Side-chain edits in a nanobody against a DUF7674 protein

A helical tryptophan near the end of the chain marked one side of the site on this target, a DUF7674 domain-containing protein from Neisseriaceae. All structures and binding changes here were computed, and none was measured.

Target sequence: MNYDQFLNKIKGISLISLSIDKFISEWGDDLPVMLFGEIGKTIVNNLSNFSINECNDIFAYIEEGMLSGEELLKNCIATGLLESMYNSSQKENNWLNINNMLDPLSRQYVDEWINIGE

Starting nanobody: QLQLQESGPGLVKPSETLSLTCTVSGGSVGSGFATWSWIRQPPGKGLEWIGHIVHGGITEYNPSLKNRVTISVDTSKNQFSLKLSSVTAADTAVYYCARSRLGRGEIESRGQGTLVTVSS

Predicted complex (target, then binder):
């Protein structure tokens, strides 16, 4: 799975698509890590507004990208999306919910990154 | 504790290159999970994100500055640097280096800041 394939999949979720379009209109399209940070923030801030199917799709796409993504995509998910999800979940006080939805490879990355920051 | 310290000239002439270095202690600049950022605050204005370098070597720059900015890392000295070319008076600001989780707004640790004045 490449960068564009991931974006096309996750833009199927309207709240995320709106956030992506707003980011690109403000910042342009050559900030891939920051864009993925915005996606992570959007997921956390709107967690209760996604349907069960949307949540399942979101976290499945993230794990698929971490498992079989090309290097650019893996870096954008890990450094942009997953780190942003952790930071935003501390502010939203919903980390337990986010952590429970993370699949094994994504959860392992966040756990390792948290331990480095200590 | 992780600590960051900016260093470099406090006065730069117009059209020259502003060059700053951030020295990191209490951690490694070469860490696989760190994002290293430059931020500035012009007098009487808010913080402006300049750019960052993430693990994997990806650099991202504020679009308003990207043609003039270079951020680099020197792991042997545990430092990262900013070069901003072709400066004008509009580049006068307090410059901060930071370890951040996503560049702007997600600052984990920040230096004290250093004033750089662009003046002839």
């Amino acid at each position: 799975m490449n960068y564009d394939q991931f974006l096309n999949k996750i833009k199927g979720i309207s709240l995320i698509s709106l956030s992506i379009d707003k980011f690109i209109s403000e910042w342009g399209d050559d900030l891939p890590v920051m864009l993925f940070g915005e996606i992570g923030k959007t997921i956390v801030n709107n967690l209760s507004n996604f349907s069960i199917n949307e949540c399942n799709d979101i976290f499945a796409y993230i794990e698929e990208g971490m498992l079989s993504g090309e290097e650019l995509l893996k870096n954008c998910i890990a450094t942009g999306l997953l780190e942003s999800m952790y930071n935003s979940s501390q502010k939203e006080n919903n980390w337990l919910n986010i952590n429970n939805m993370l699949d094994p490879l994504s959860r392992q990355y966040v756990d390792e990154w948290i331990n480095i920051g200590e | 504790q992780l600590q960051l310290q900016e260093s470099g000239p406090g006065l730069v002439k117009p059209s020259e290159t502003l060059s700053l270095t951030c020295t990191v202690s209490g951690g490694s600049v070469g860490s696989g999970f760190a994002t290293w950022s430059w931020i500035r605050q012009p007098p009487g204005k808010g913080l402006e994100w300049i750019g960052h370098i993430v693990h994997g070597g990806i650099t991202e720059y504020n679009p308003s500055l990207k043609n003039r900015v270079t951020i680099s890392v020197d792991t042997s000295k545990n430092q990262f640097s900013l070069k901003l070319s072709s400066v004008t008076a509009a580049d006068t600001a307090v410059y901060y280096c930071a370890r951040s989780r996503l560049g702007r707004g997600e600052i984990e640790s920040r230096g004290q800041g250093t004033l750089v004045t662009v003046s002839s």

Numbering runs sequentially along each chain, without an antibody scheme, and residues are the binder's unless assigned to the target. That tryptophan, target Trp113, initially lay against Phe33 of CDR1 and Arg101 of CDR3. CDR2 covered target Val33 and Met34, with framework residues alongside. Each variant was compared with the parent sequence, meaning the best design up to that point.

The first variant was H55S+R101V. His55 in CDR2 had hydrogen-bonded to target Thr79, and Arg101 had rested on target Trp113. The pair was worth a look, because it didn't move predicted binding. Ser55 only grazed the surface, while Val101 shifted to target Asn87. New packing by Trp49 and Leu102 may have offset the losses.

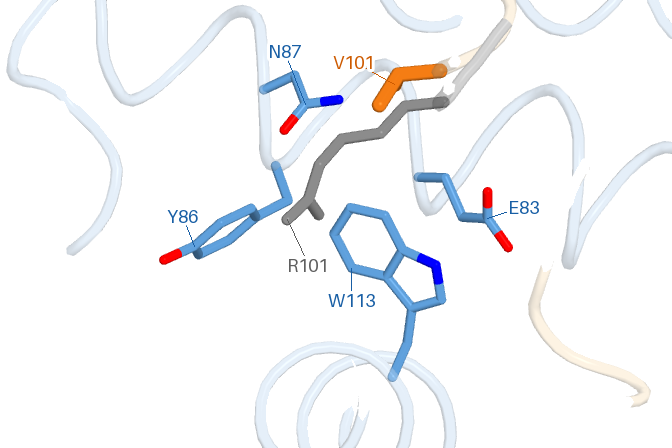
R101V near target Glu83, Asn87 and Trp113, with the old side chain gray, the new one orange and target residues blue. These views use one predicted model apiece and draw its polar contacts as dashes; some don't hold up in repeat predictions, and the text doesn't count them.

In Y61V+L102F, Tyr61 of CDR2 had brushed target Leu31, and Leu102 of CDR3 had sat loosely by target Val33, Thr79, Gly80 and Ser84. Against the parent sequence, this was predicted to be a better binder, and both edits were kept. Phe102 packed against target Val33, Met34, Thr79 and Gly80, and its backbone hydrogen-bonded to target Glu83. Val61 stayed peripheral, so the ring filling a largely nonpolar patch seemed the likelier cause, though the edits came together.

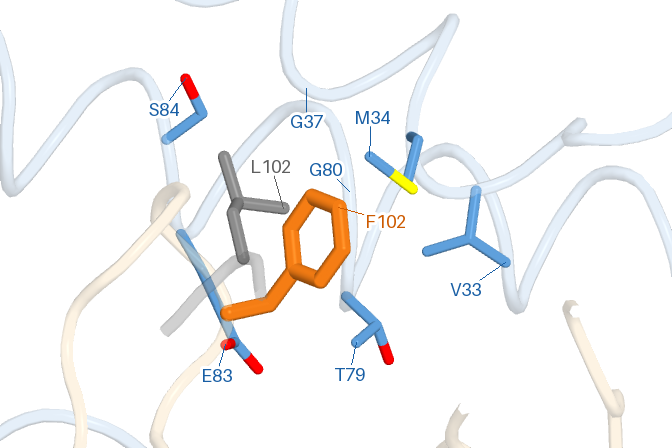
L102F among target Val33, Met34, Thr79 and Gly80.

R104L replaced a CDR3 arginine that had no lasting target contact. On a quick pass, it seemed neutral for predicted binding and was left behind. Leu104 reached target Val33 and Met34, but Phe102 already touched both, so more hydrophobic cover there perhaps added little.

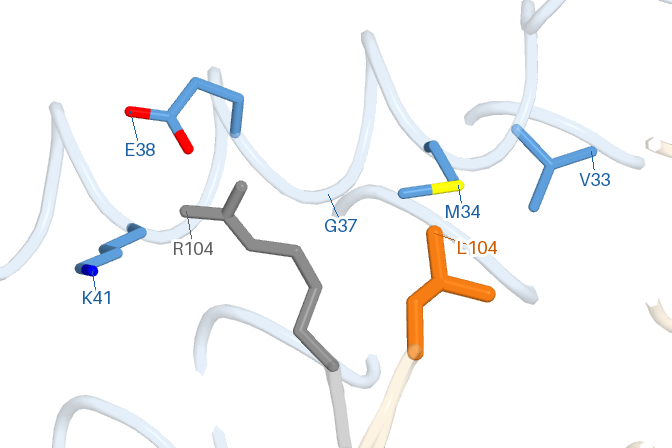
R104L beside target Val33, Met34 and Glu38.

I58T+R101K changed Ile58 in CDR2, which lay against target Val33, Leu72 and Asn75, and Arg101, which touched target Trp113 and hydrogen-bonded to its backbone. Given these edits, the nanobody was expected to bind worse. Thr58 gained a hydrogen bond to target Asn75 but lost target Leu72, and Lys101 let go of the tryptophan. Either loss could have been responsible.

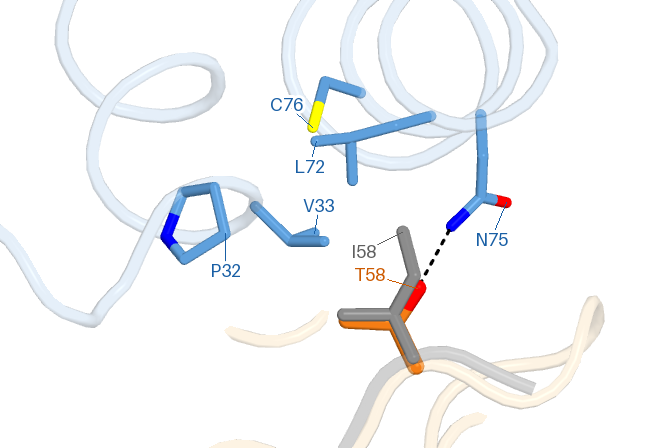
I58T beside target Val33, Leu72 and Asn75.

E60Q+E106S removed two carboxylates. Glu60 in CDR2 had lain along target Leu31, Pro32 and Val33 and hydrogen-bonded to the backbone of target Val33 and Met34, while Glu106 in CDR3 had bonded to target Asn87. The pair deserved attention, because it greatly impaired predicted binding. No reliable binding pose emerged. A carboxylate suits exposed backbone NH groups at the start of a helix, which may explain a preference for Glu60, but E106S could also have contributed.

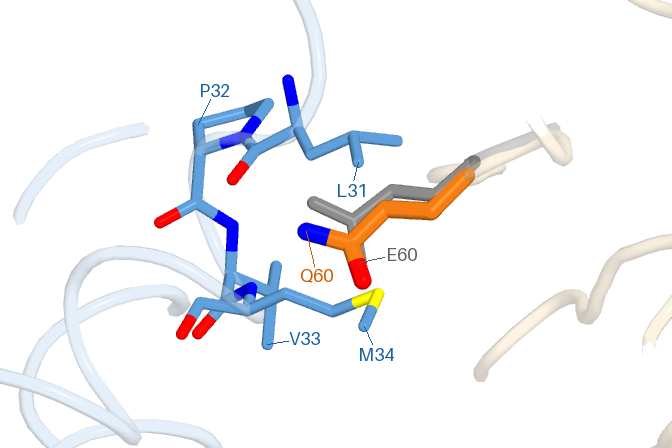
E60Q laid onto the earlier design's pose, by target Leu31 through Met34.

G30S changed a CDR1 glycine that made no consistent contact. Relative to the parent sequence, predicted binding was about unchanged, and glycine stayed. Ser30 found no steady partner on the target either, presumably leaving its hydroxyl nothing to add.

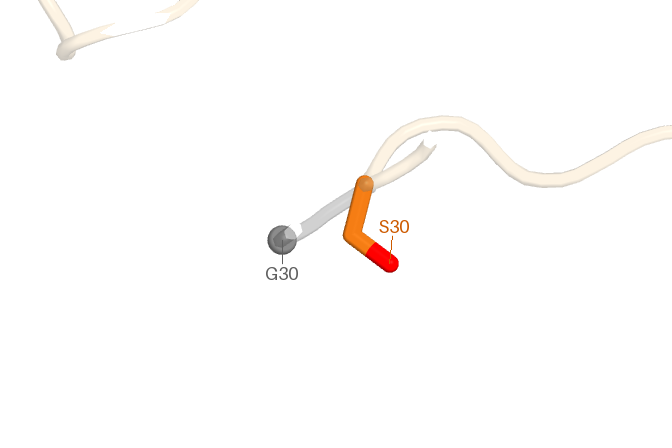
G30S, with no target residue close enough to draw.

F33I+G56Y altered Phe33, which lay against target Tyr109, Glu112, Trp113 and Ile116, and CDR2's Gly56, which skimmed target Asn75. In brief, the pair seemed to hurt modelled binding. Ile33 kept only target Trp113 and Ile116, while Tyr56 leaned on target Asn75. A branched side chain probably covered this patch less well than a flat ring, although replacing the flexible glycine may also have cost something.

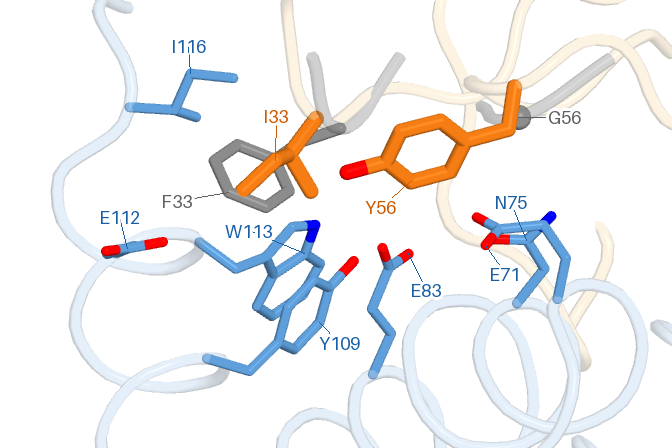
F33I+G56Y with target Asn75, Tyr109, Trp113 and Ile116.

E60Y+R101P replaced two residues that hydrogen-bonded to the target backbone, Glu60 at target Val33 and Met34, and Arg101 at target Trp113. With these edits, the nanobody was expected to bind far worse. It could not be placed with confidence. Losing Glu60 was again a plausible cause, though proline might also have distorted CDR3.

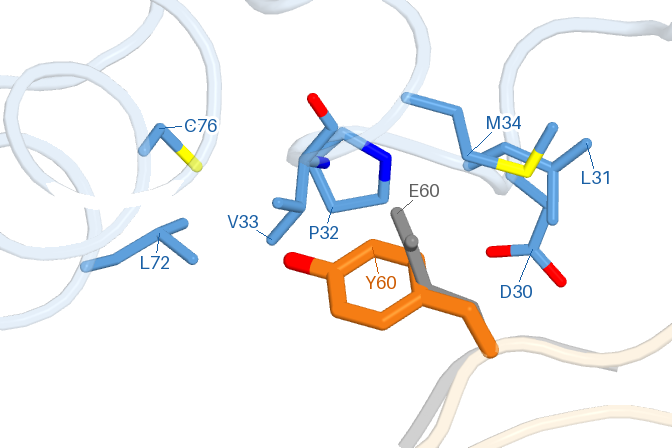
E60Y laid onto the earlier design's pose, near target Pro32, Val33 and Met34.

A34Y enlarged a CDR1 alanine that had no stable contact. It merited a look, because it improved predicted binding, and it joined the parent sequence. Tyr34 settled against target Ile116, apparently giving that aliphatic side chain a ring to lie on. In CDR3, the Gly103 backbone gained a hydrogen bond to target Glu83 and Arg104 met target Trp113, so some of the benefit may have been indirect.

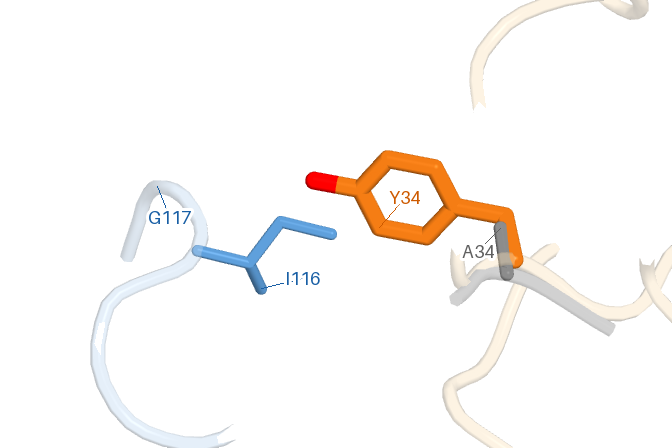
A34Y beside target Ile116 and Gly117.

F102L+I107D removed the ring covering target Val33, Met34, Thr79 and Gly80, and changed Ile107, a CDR3 residue off the interface. Against the parent sequence, the prediction was a poorer binder. Leu102 held only target Val33 and Thr79, Asp107 found no partner, and Arg101, Gly103 and Arg104 each lost a contact. The ring may therefore have helped seat the whole loop.

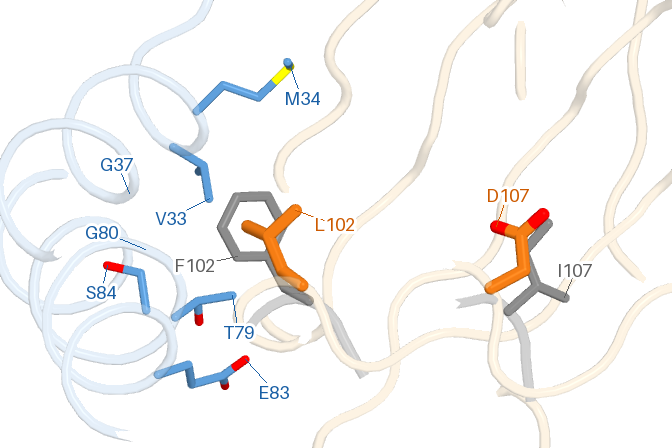
F102L+I107D with target Val33, Met34, Thr79 and Gly80.

F102K put a charged chain in place of the same ring on the same patch. The short verdict was that it seemed to hurt predicted binding badly. Lys102 left all four of the ring's partners for target Asn87. This single edit showed that position 102 mattered, probably because burying a charge against valine and methionine is costly.

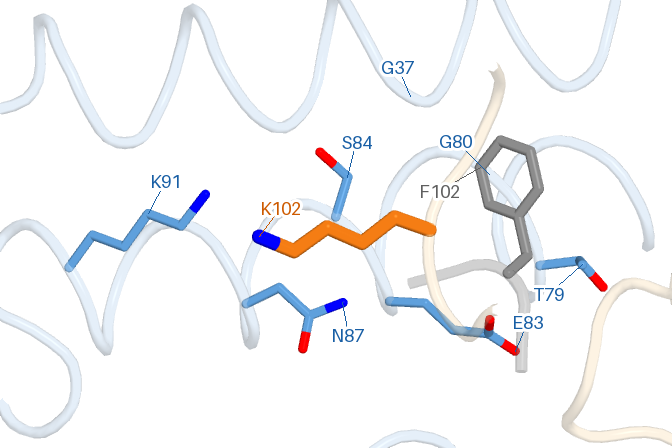
F102K near target Thr79, Glu83 and Asn87.

G103F replaced the glycine whose backbone bonded to target Glu83. Given this edit, the nanobody was expected to bind worse. Phe103 nevertheless touched target Val33, Met34, Gly37 and Gly80, and its backbone bonded to target Asn87 instead. A second ring may have crowded Phe102's patch or strained a turn that suited glycine.

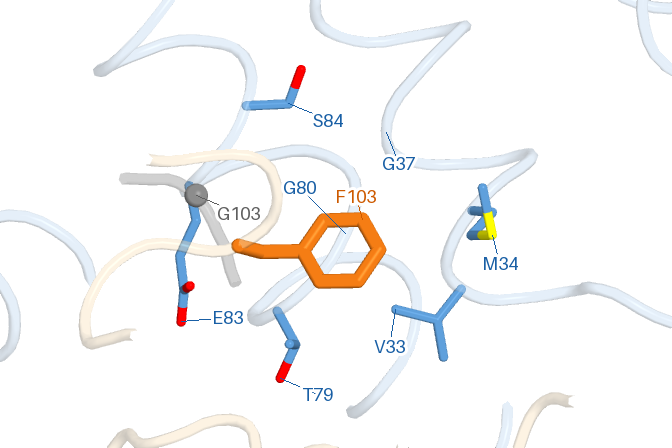
G103F among target Val33, Met34, Gly37 and Gly80.

V54Y+F102P changed Val54 in CDR2, which touched target Val33 and Thr79, and Phe102, which shared those partners. The pair was notable, because it severely impaired computed binding. Tyr54 kept valine's contacts, but Pro102 reached only target Thr79 and Glu83, and Gly103 lost its hydrogen bond. Lost ring packing and a constrained backbone were likely causes, though the bulk of Tyr54 could not be excluded.

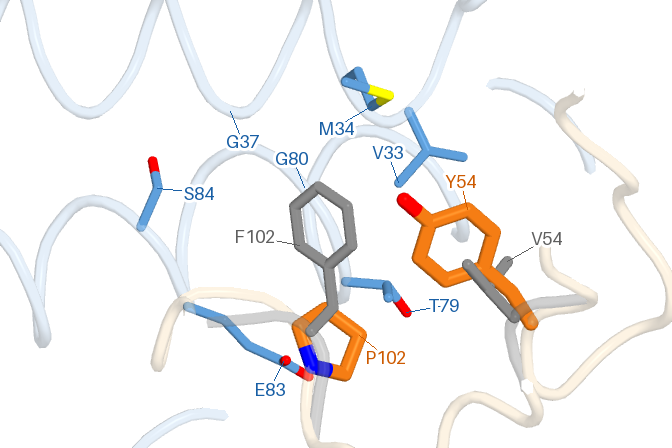
V54Y+F102P with target Val33, Met34, Thr79 and Glu83.

G103P put a rigid residue in place of the glycine bonded to target Glu83. Compared with the parent sequence, it was predicted to give a poorer binder. Pro103 touched target Val33 and Thr79, but the bond vanished and Phe102 lost target Val33 and Met34. Proline lacks a backbone NH and, like phenylalanine, probably could not reproduce the shape glycine allowed.

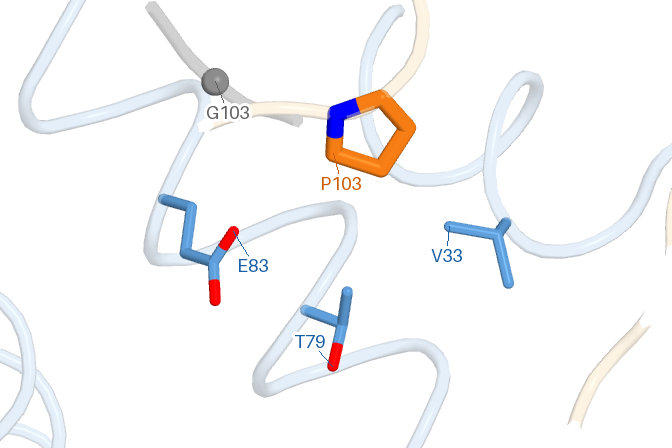
G103P with the old binder laid onto the new pose, by target Val33, Thr79 and Glu83.

V29I+F102L edited Val29, a CDR1 residue without a steady partner, and the ring lying over target Val33, Met34, Thr79 and Gly80. At a glance, it seemed to weaken predicted binding. Ile29 stayed off the interface, Leu102 made only glancing contact, and its CDR3 neighbors lost contacts again. Hydrophobicity alone was apparently not enough at 102.

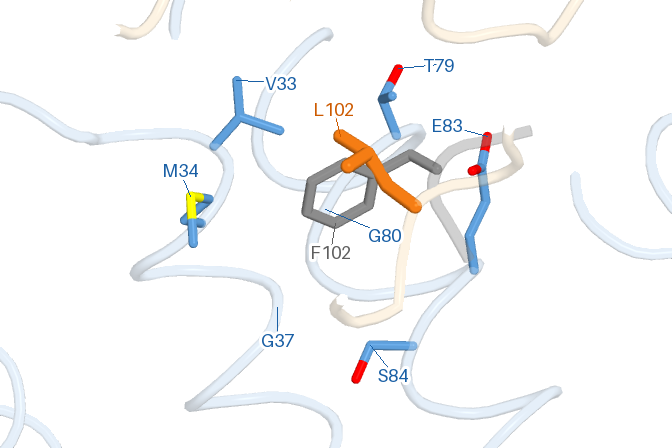
F102L near target Thr79, Gly80, Glu83 and Ser84.

F33W+R104M changed Phe33, then against target Tyr109, Trp113 and Ile116, and Arg104, which also touched target Trp113. With this pair, the nanobody was expected to bind better, and both edits were carried forward. Trp33 added target Glu112, Met104 stayed on the target tryptophan, and His55 gained packing on target Thr79. A broader ring and an uncharged chain plausibly suited this aromatic patch, but their contributions were not separated.

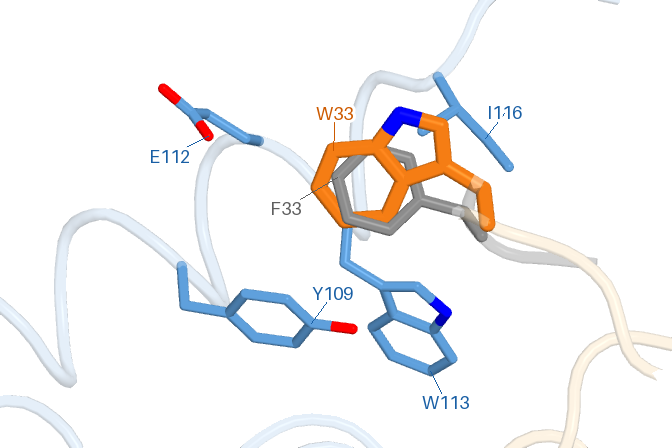
F33W against target Tyr109, Glu112, Trp113 and Ile116.

W33F+M104H revisited those two positions, both in contact with target Trp113. It was worth examining, because it impaired predicted binding. Phe33 retained all four of Trp33's partners, whereas His104 made no lasting contact. The loss at 104 was the visible difference, though the smaller ring at 33 may also have buried less surface.

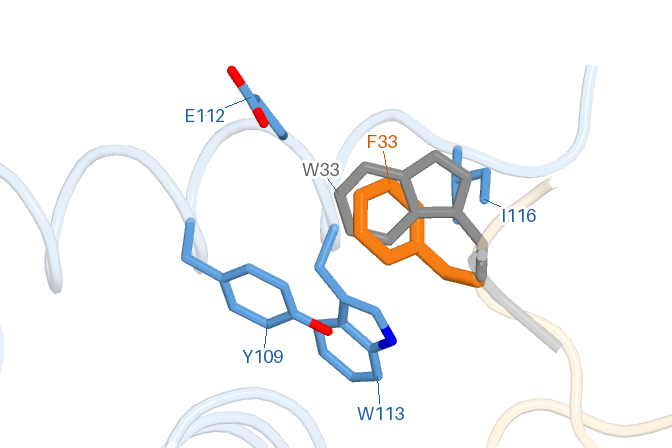
W33F against target Tyr109, Glu112, Trp113 and Ile116.

G56H+I58M changed Gly56, which grazed target Asn75, and Ile58, which rested on target Val33, Leu72 and Asn75. Against the parent sequence, it was predicted to be a far poorer binder. His56 remained marginal and Met58 lost target Asn75, small changes that hardly explained so large a drop. The pose may have shifted, since Phe102 lost target Met34, Gly103 lost its hydrogen bond, and Met104 moved from target Trp113 to target Trp27 and Met34.

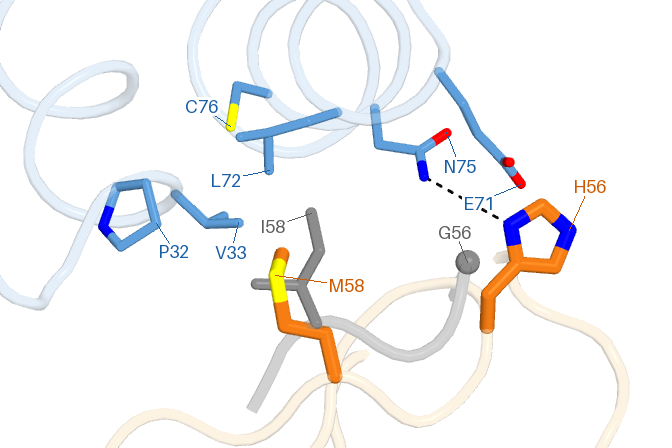
G56H+I58M near target Val33, Leu72 and Asn75.

The best design overall carried F33W+A34Y+Y61V+L102F+R104M. It was predicted to bind far better than the start, with a confidently modelled interface.

Final nanobody: QLQLQESGPGLVKPSETLSLTCTVSGGSVGSGWYTWSWIRQPPGKGLEWIGHIVHGGITEVNPSLKNRVTISVDTSKNQFSLKLSSVTAADTAVYYCARSRFGMGEIESRGQGTLVTVSS

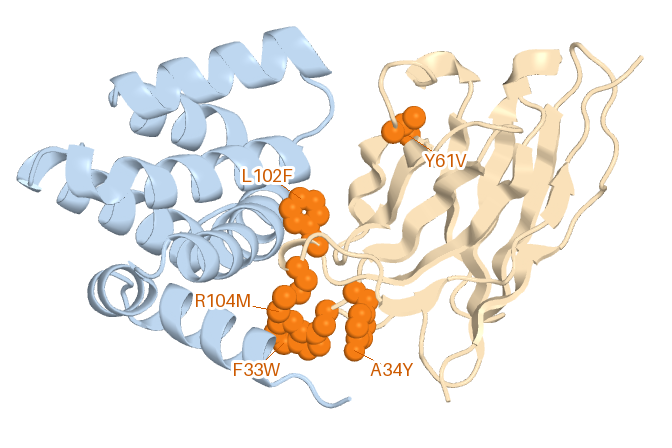
The final complex, with the target pale blue, the binder pale orange and side chains that differ from the start as orange spheres.

The predictions favored aromatic cover on two patches of this target. The one formed by target Val33, Met34, Thr79 and Gly80 preferred Phe102, and variants with leucine, lysine or proline there all fared worse. The one around target Trp113 and Ile116 was best served by Tyr34 and the pairing of Trp33 with Met104, with Arg101 alongside.

They also favored keeping the Glu60 carboxylate against the backbone of target Val33 and Met34, hydrophobic Ile58 by target Leu72, and glycine at 56, although that evidence came only from paired edits. The clearest things to avoid were lysine's charge at 102 and a bulky or rigid replacement for Gly103, where predicted binding fell even as the new residue gained contacts.